A binder at this site on dihydrofolate reductase from Succinivibrionaceae had to cover aromatic and aliphatic side chains interspersed with lysines, arginines and carboxylates, much of that surface lying in loops. The chemical problem was to bury the nonpolar patches without stranding the charges beside them. All structures and binding effects described here came from computation, and none was measured.

Target sequence: MAQLELIVCMDRNRVIGFKGHMPWYFKTDLQRFKAVTYCHPILMGRRTFESVGKALPGRRNIVVSSKKIDAPDIEVVHSLDEAVALVDDRETLIVIGGQRLYESVLPRAVELNLKKLHVTRILNQAFEGDTYFPHFSALPFKRVACEQHHDLENDFDYTFETWALI

Starting binder, a 63-residue minibinder: MIDIDSKDMTYEGAVKVFEEYKGEFAKKVVEKLKEMIKEAKNNKKKLKSLKNYLRYLLYLLID

Modelled complex:
Amino acid sequence: MAQLELIVCMDRNRVIGFKGHMPWYFKTDLQRFKAVTYCHPILMGRRTFESVGKALPGRRNIVVSSKKIDAPDIEVVHSLDEAVALVDDRETLIVIGGQRLYESVLPRAVELNLKKLHVTRILNQAFEGDTYFPHFSALPFKRVACEQHHDLENDFDYTFETWALI
Amino acid sequence: MIDIDSKDMTYEGAVKVFEEYKGEFAKKVVEKLKEMIKEAKNNKKKLKSLKNYLRYLLYLLID
Repeated sequence: MAQLELIVCMDRNRVIGFKGHMPWYFKTDLQRFKAVTYCHPILMGRRTFESVGKALPGRRNIVVSSKKIDAPDIEVVHSLDEAVALVDDRETLIVIGGQRLYESVLPRAVELNLKKLHVTRILNQAFEGDTYFPHFSALPFKRVACEQHHDLENDFDYTFETWALI
Repeated sequence: MIDIDSKDMTYEGAVKVFEEYKGEFAKKVVEKLKEMIKEAKNNKKKLKSLKNYLRYLLYLLID
């Protein structure tokens, strides 16, 4: 079974999106996103793919959708289980969002071999949002790394955190 | 790289770069950007949202 990892950036209230895109532009986090995901298969929901409109370069793009998607360079699956079956056991599949996909994956972390969460938290600002990262404190993860930083462009106090499956 | 803050580039010009992408969702992104441009006229908050989304798309898809 392939390993799963998950990546997310959220504000102090767990906002991850508003009206189909992130409410911020956070270049340092996008650099981290690229570094974590590049050369790995990535898994996203239909709405997340809709927000970008095109496959992300340098990565195998897998999209969960009950409907067909007319787009080049993606693979469409109809369920999380189908996505996992599509990926070679030696690979790491990285879940990149959105809210519905996170909600589907996280409760099944042990079953699905979700080994690692890459979490960016914006600590000092709150944004208007309509999509959220679910609460995960009751799930069997332990924080194994936490780097605290400040982003001058946005005036963000933020952390890069790694949470490992216990 | 497209600099959306340049006086030689308009937001409509930046959207034109994305119009070359294929597929129904690429068209939806273009339509959303055009609507955001219309809404951002004389509205600094909506202009900020437009700039954030354009920079995000440029970083993910081109940079």

Residues belong to the binder unless labelled as the target's. Each mutant was built on and compared with the parent, the best design up to that point.

F25→A + D63→N altered the second helix and the C-terminus. F25 had lain against target R46, F49, E50 and I69, and the D63 backbone had hydrogen-bonded to target K34. The pair was predicted to favor binding and became the parent. A25 touched target F49, E50 and G53, while N63 hydrogen-bonded to target K34 and, through its backbone, to target R59. Less bulk or a better-anchored terminus may have helped, but the two were not separated.

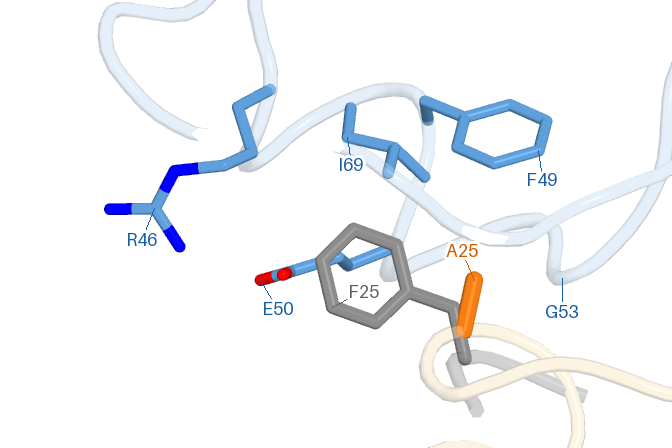
F25→A beside target R46, F49, E50, G53 and I69, with the old side chain gray, the new one orange and target residues blue. Dashes in these pictures mark polar contacts in a single prediction; the discussion ignores those that don't recur across predictions.

In Y21→A + G23→S + R55→K + Y59→F, Y21 had touched target K54 and G23 had grazed target D70. R55 had contacted target Y25 and formed a salt bridge with target E153, and Y59 had met target K27 and L30. Modelled engagement persisted essentially unchanged, and the parent stayed. A21 still reached target K54, K55 lost the salt bridge, and F59 lay on target L30 and Q31. Neither tyrosine hydroxyl seemed essential.

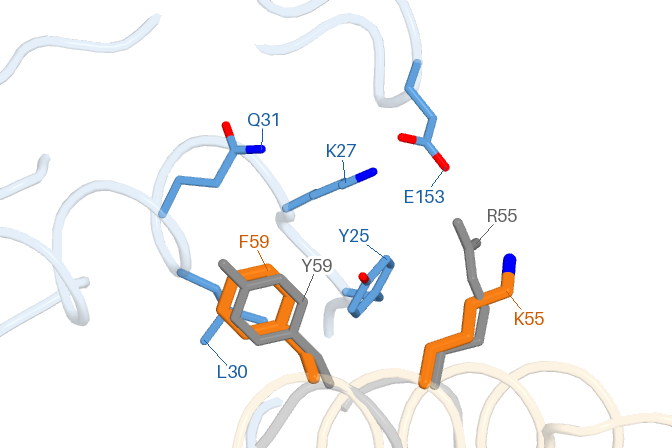
Y59→F and R55→K with target Y25, K27, L30, Q31 and E153.

G23→S + R55→K retested the glycine near target D70 and the arginine on target Y25 and E153. It had no appreciable effect on predicted binding and was not kept. S23 touched target A71, and K55 retained only target Y25. The salt bridge appeared dispensable, perhaps because water competes well for exposed charges.

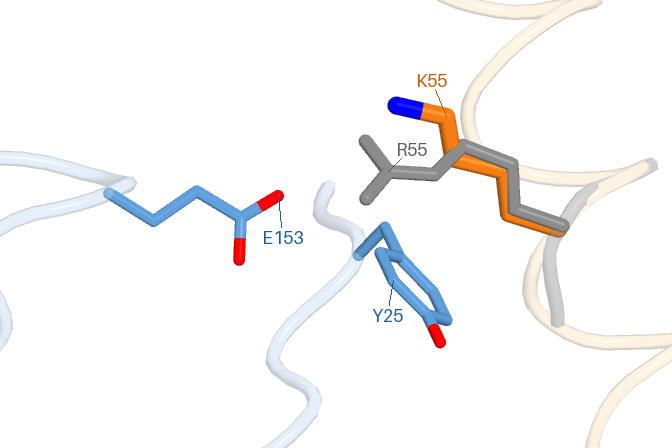
R55→K with target Y25 and E153.

Before F18→E + K22→N + K28→N + Y53→S, F18 and K22 had only brushed target V52 and P72, respectively. K28 had paired with target E50 near the like-charged target R46, and Y53 had rested on target H21 while hydrogen-bonding to the target S51 backbone. The mutant showed a large loss in predicted affinity and could not be placed reliably. Removing the Y53 ring or charging a nonpolar position could each have contributed.

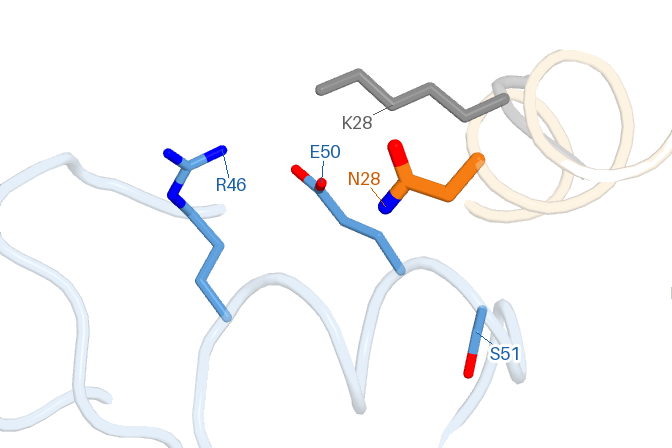
K28→N laid onto the parent's pose, with target R46, E50 and S51.

F18→L + K22→D + S49→F + R55→Y replaced residues that had grazed target V52, P72 and H21, along with the arginine on target Y25 and E153. This design plausibly bound much worse, according to the prediction. F49 spread over target F18, K19, H21 and P23, and Y55 kept target Y25 but not the salt bridge. L18 made no persistent contact, and N63 lost a hydrogen bond to target K34. Added aromatic contact evidently did not offset the other changes.

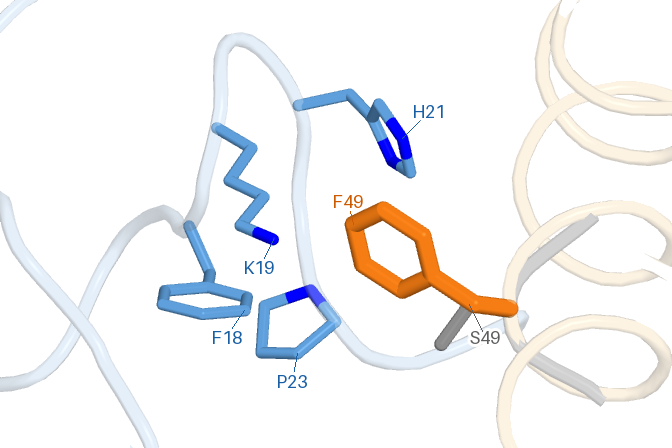
S49→F with target F18, K19, H21 and P23.

For Y21→V + N52→F + Y53→M + L57→K, the original partners were target K54 for Y21, target W24 and Y25 for N52, target H21 and S51 for Y53, and target V52 for L57. The computed change in binding was a steep decrease, with no dependable pose. A charge against the target's valine and the loss of the Y53 hydroxyl were both possible causes.

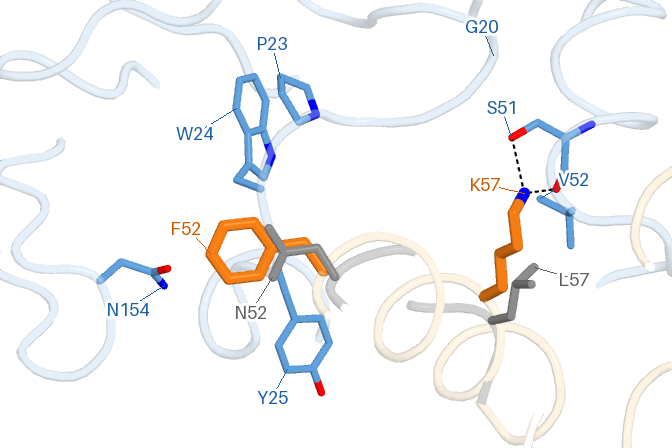
N52→F and L57→K with target G20, P23, W24, Y25, S51, V52 and N154.

G23→N + M36→H + L60→R + N63→Q changed the glycine near target D70, the methionine on target H21, the leucine on target V52 and L56, and the asparagine bonded to target K34 and R59. The set was predicted to be highly unfavorable for binding, and its placement was uncertain. Arginine may have fitted the nonpolar patch poorly, or the longer glutamine may have misaligned the terminal hydrogen bonds.

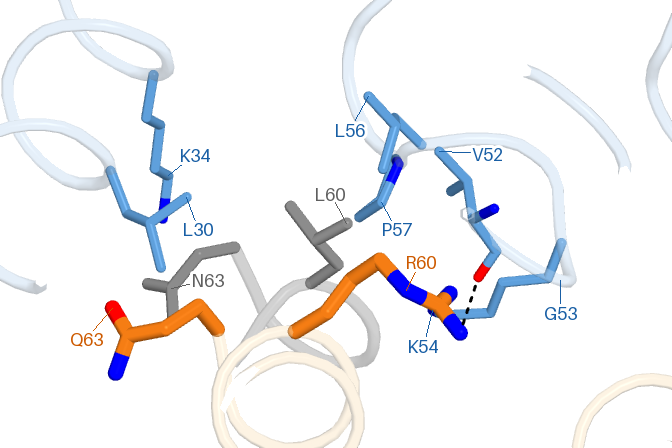
L60→R and N63→Q with target L30, K34, V52, G53, K54, L56 and P57.

In M36→R + K45→I + R55→P + L61→S, M36 had touched target H21 and L61 target K54, while K45 and R55 had formed salt bridges with target E128 and E153, respectively. Modelled engagement waned sharply, leaving no credible complex. Proline lacks a backbone amide hydrogen and may have distorted the third helix, though its effect was not isolated.

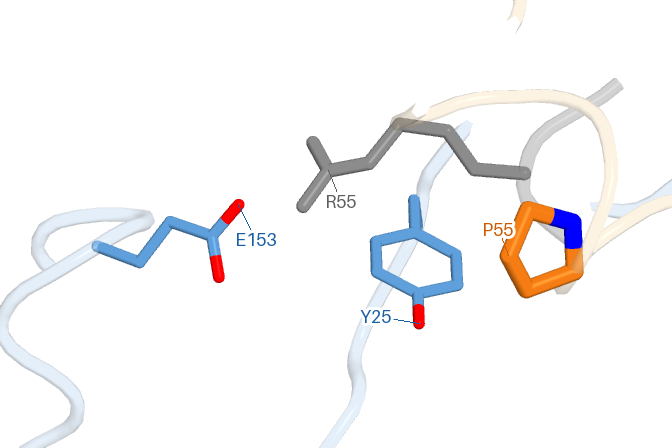
R55→P laid onto the parent's pose, with target Y25 and E153.

F18→L + Y21→Q + G23→S + A26→S replaced the tyrosine on target K54 and residues that had lightly touched target V52, D70 and G53. It improved predicted binding, and all four mutations were carried forward. L18 met target G53, Q21 and V17 lay against target K54, and S23 touched target D70, while S26 still only grazed target G53. The E24 backbone hydrogen-bonded to target D70 despite their like charges, and K28 lost its salt bridge with target E50. Smaller residues at 18 and 21 may have let this end settle against the target's loops. F18→L and G23→S had appeared earlier without a gain, so the credit belonged to the combination.

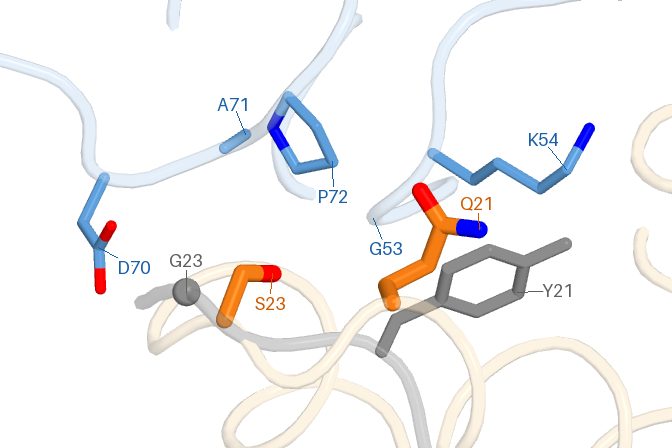
Y21→Q and G23→S with target G53, K54, D70, A71 and P72.

Before Q21→A + E24→F + N52→F + Y59→H, Q21 had contacted target K54, E24 target D70, N52 target W24 and Y25, and Y59 target L30 and Q31. The result was a large loss in computed affinity. F52 added target P23 and the F24 backbone bonded to target K54, but H59 kept only target L30. Residues 17, 18, 21 and 23 all lost their contacts, suggesting that the newly seated end had come loose.

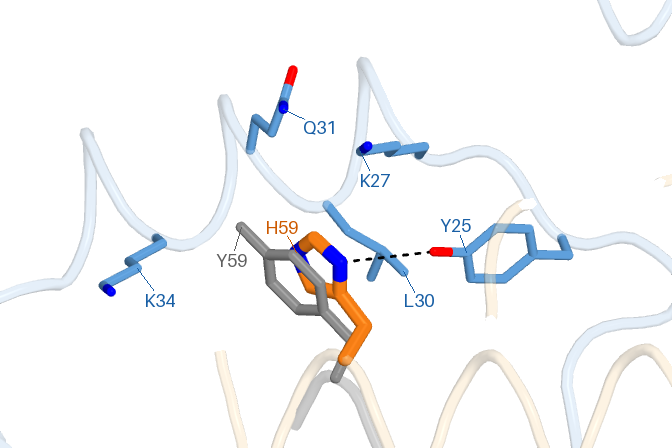
Y59→H with target Y25, K27, L30, Q31 and K34.

S26→I + Y56→N + L60→V + N63→A altered the serine near target G53, the tyrosine on target M22 and L30, the leucine on target L30, F33 and V52, and the asparagine bonded to target K34 and R59. The mutant was expected to bind far worse. Its pose shifted, with I26 on target G53 and K54 and the first helix losing its contacts there. N56 hydrogen-bonded to the target W24 backbone but left target L30, V60 reached only target L56, and A63 made no hydrogen bonds. The shorter side chains probably underfilled the nonpolar patch.

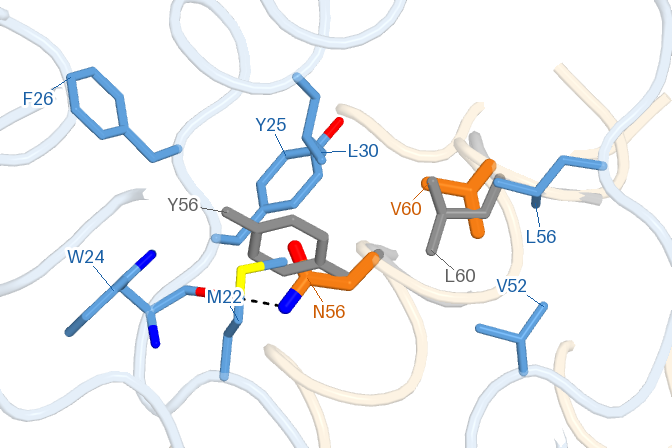
L60→V and Y56→N with target M22, W24, Y25, F26, L30, V52 and L56.

In E24→Q + A25→D + K45→Q + Y59→R, the backbones of E24 and A25 had bonded to target D70, and A25 had touched target F49. K45 had no lasting partner in this parent, and Y59 had covered target L30 and Q31. Predicted binding decreased greatly, and no trustworthy pose emerged. A carboxylate between the target's phenylalanine and aspartate could have been costly, as could losing the ring at 59.

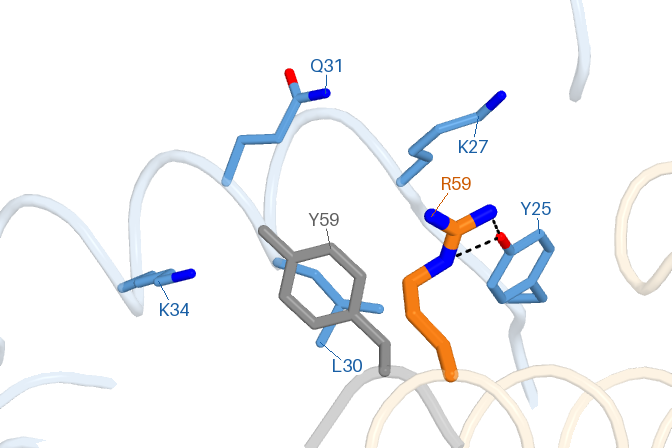
Y59→R with target Y25, K27, L30, Q31 and K34.

A25→S + L60→K changed the alanine against target F49 and D70 and the leucine on target L30, F33 and V52. It was about neutral for predicted binding, so the parent was retained. S25 added a hydrogen bond to the target D70 backbone, and K60 lay along target F33, V52 and L56. Lysine's methylene chain apparently stood in for leucine, so charge alone was unlikely to explain the earlier result with R60.

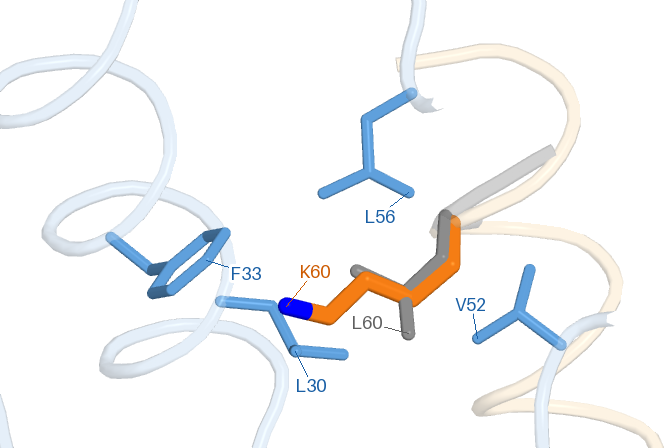
L60→K with target L30, F33, V52 and L56.

V17→I + L61→E replaced two residues that had rested on target K54, L61 also through a backbone hydrogen bond. Modelled engagement fell markedly. I17 kept its contact and E61 formed a salt bridge with target K54, but L60 lost target L30 and F33, and Y59 traded target Q31 for K27. The ion pair may have been a poor substitute for nonpolar packing, although the larger I17 could also have contributed.

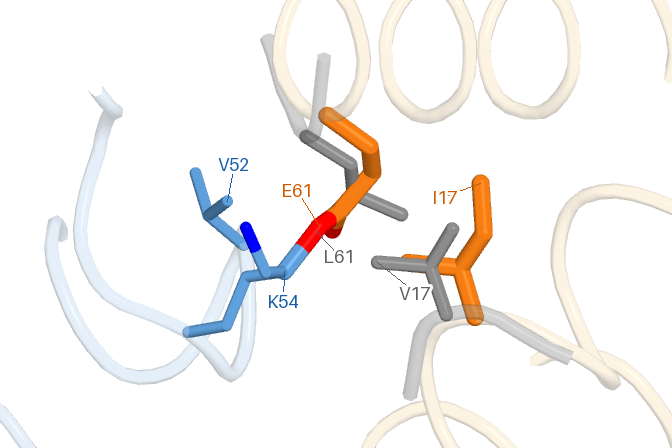
L61→E and V17→I with target V52 and K54.

For L18→R + L57→F + Y59→H + L61→M, the original partners were target G53 for L18, target V52 for L57, target L30 and Q31 for Y59, and target K54 for L61. The set greatly weakened predicted binding and gave no reliable placement. Arginine near target K54 or crowding around target V52 might have been responsible.

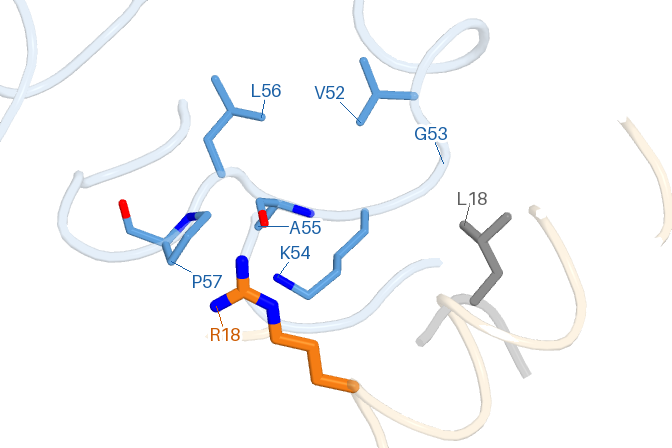
L18→R laid onto the parent's pose, with target V52, G53, K54, A55, L56 and P57.

Before Q21→D + K22→D + A25→D + N63→F, Q21 had touched target K54, K22 had no consistent partner, A25 had met target F49 and D70, and N63 had bonded to target K34 and R59. The mutant suffered a large loss in predicted affinity, with its position unresolved. The clustered aspartates may have repelled target D70, and phenylalanine could not supply the side-chain hydrogen bond of N63.

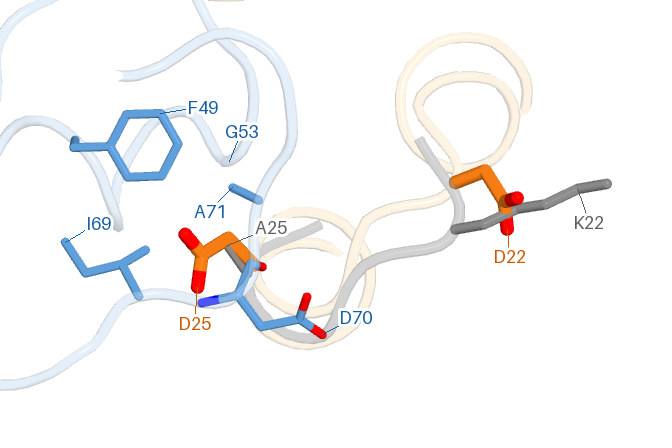
A25→D and K22→D laid onto the parent's pose, with target F49, G53, I69, D70 and A71.

The best design overall was F18→L + Y21→Q + G23→S + F25→A + A26→S + D63→N. It was predicted to bind far better than the starting binder, through a confidently modelled interface.

Final binder: MIDIDSKDMTYEGAVKVLEEQKSEASKKVVEKLKEMIKEAKNNKKKLKSLKNYLRYLLYLLIN

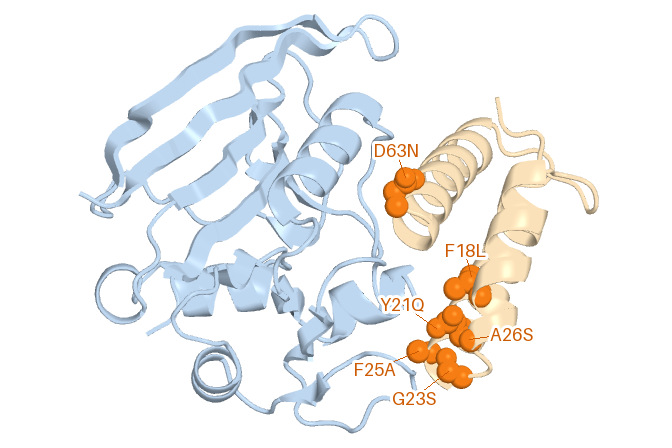
The final complex, with the target pale blue, the binder pale orange and side chains that differ from the start as orange spheres.

The predictions favored an intact third helix carrying the interface. N52 lay on target W24 and Y25, Y53 on target H21 and S51, and Y56 on target M22 and L30, with leucines at 57 and 61 against target V52 and K54. Position 59 accepted tyrosine or phenylalanine beside target L30 and Q31. Position 60 suited leucine or lysine over target F33 and V52, and position 55 took arginine or lysine on target Y25. The neutral amide of N63 hydrogen-bonded to target K34. At the other end, the models favored V17, L18 and Q21 along target G53 and K54, with a small, uncharged residue at 25 beside target F49 and D70.

The predictions argued against aspartate at 22 or 25, phenylalanine at 52, histidine at 59, proline within the third helix, shorter side chains at 56 and 60, and replacing L57 or L61 with a charge. Each was tested only alongside other mutations, so these cautions remained inferences. A new salt bridge or extra aromatic contact did not by itself ensure better predicted binding.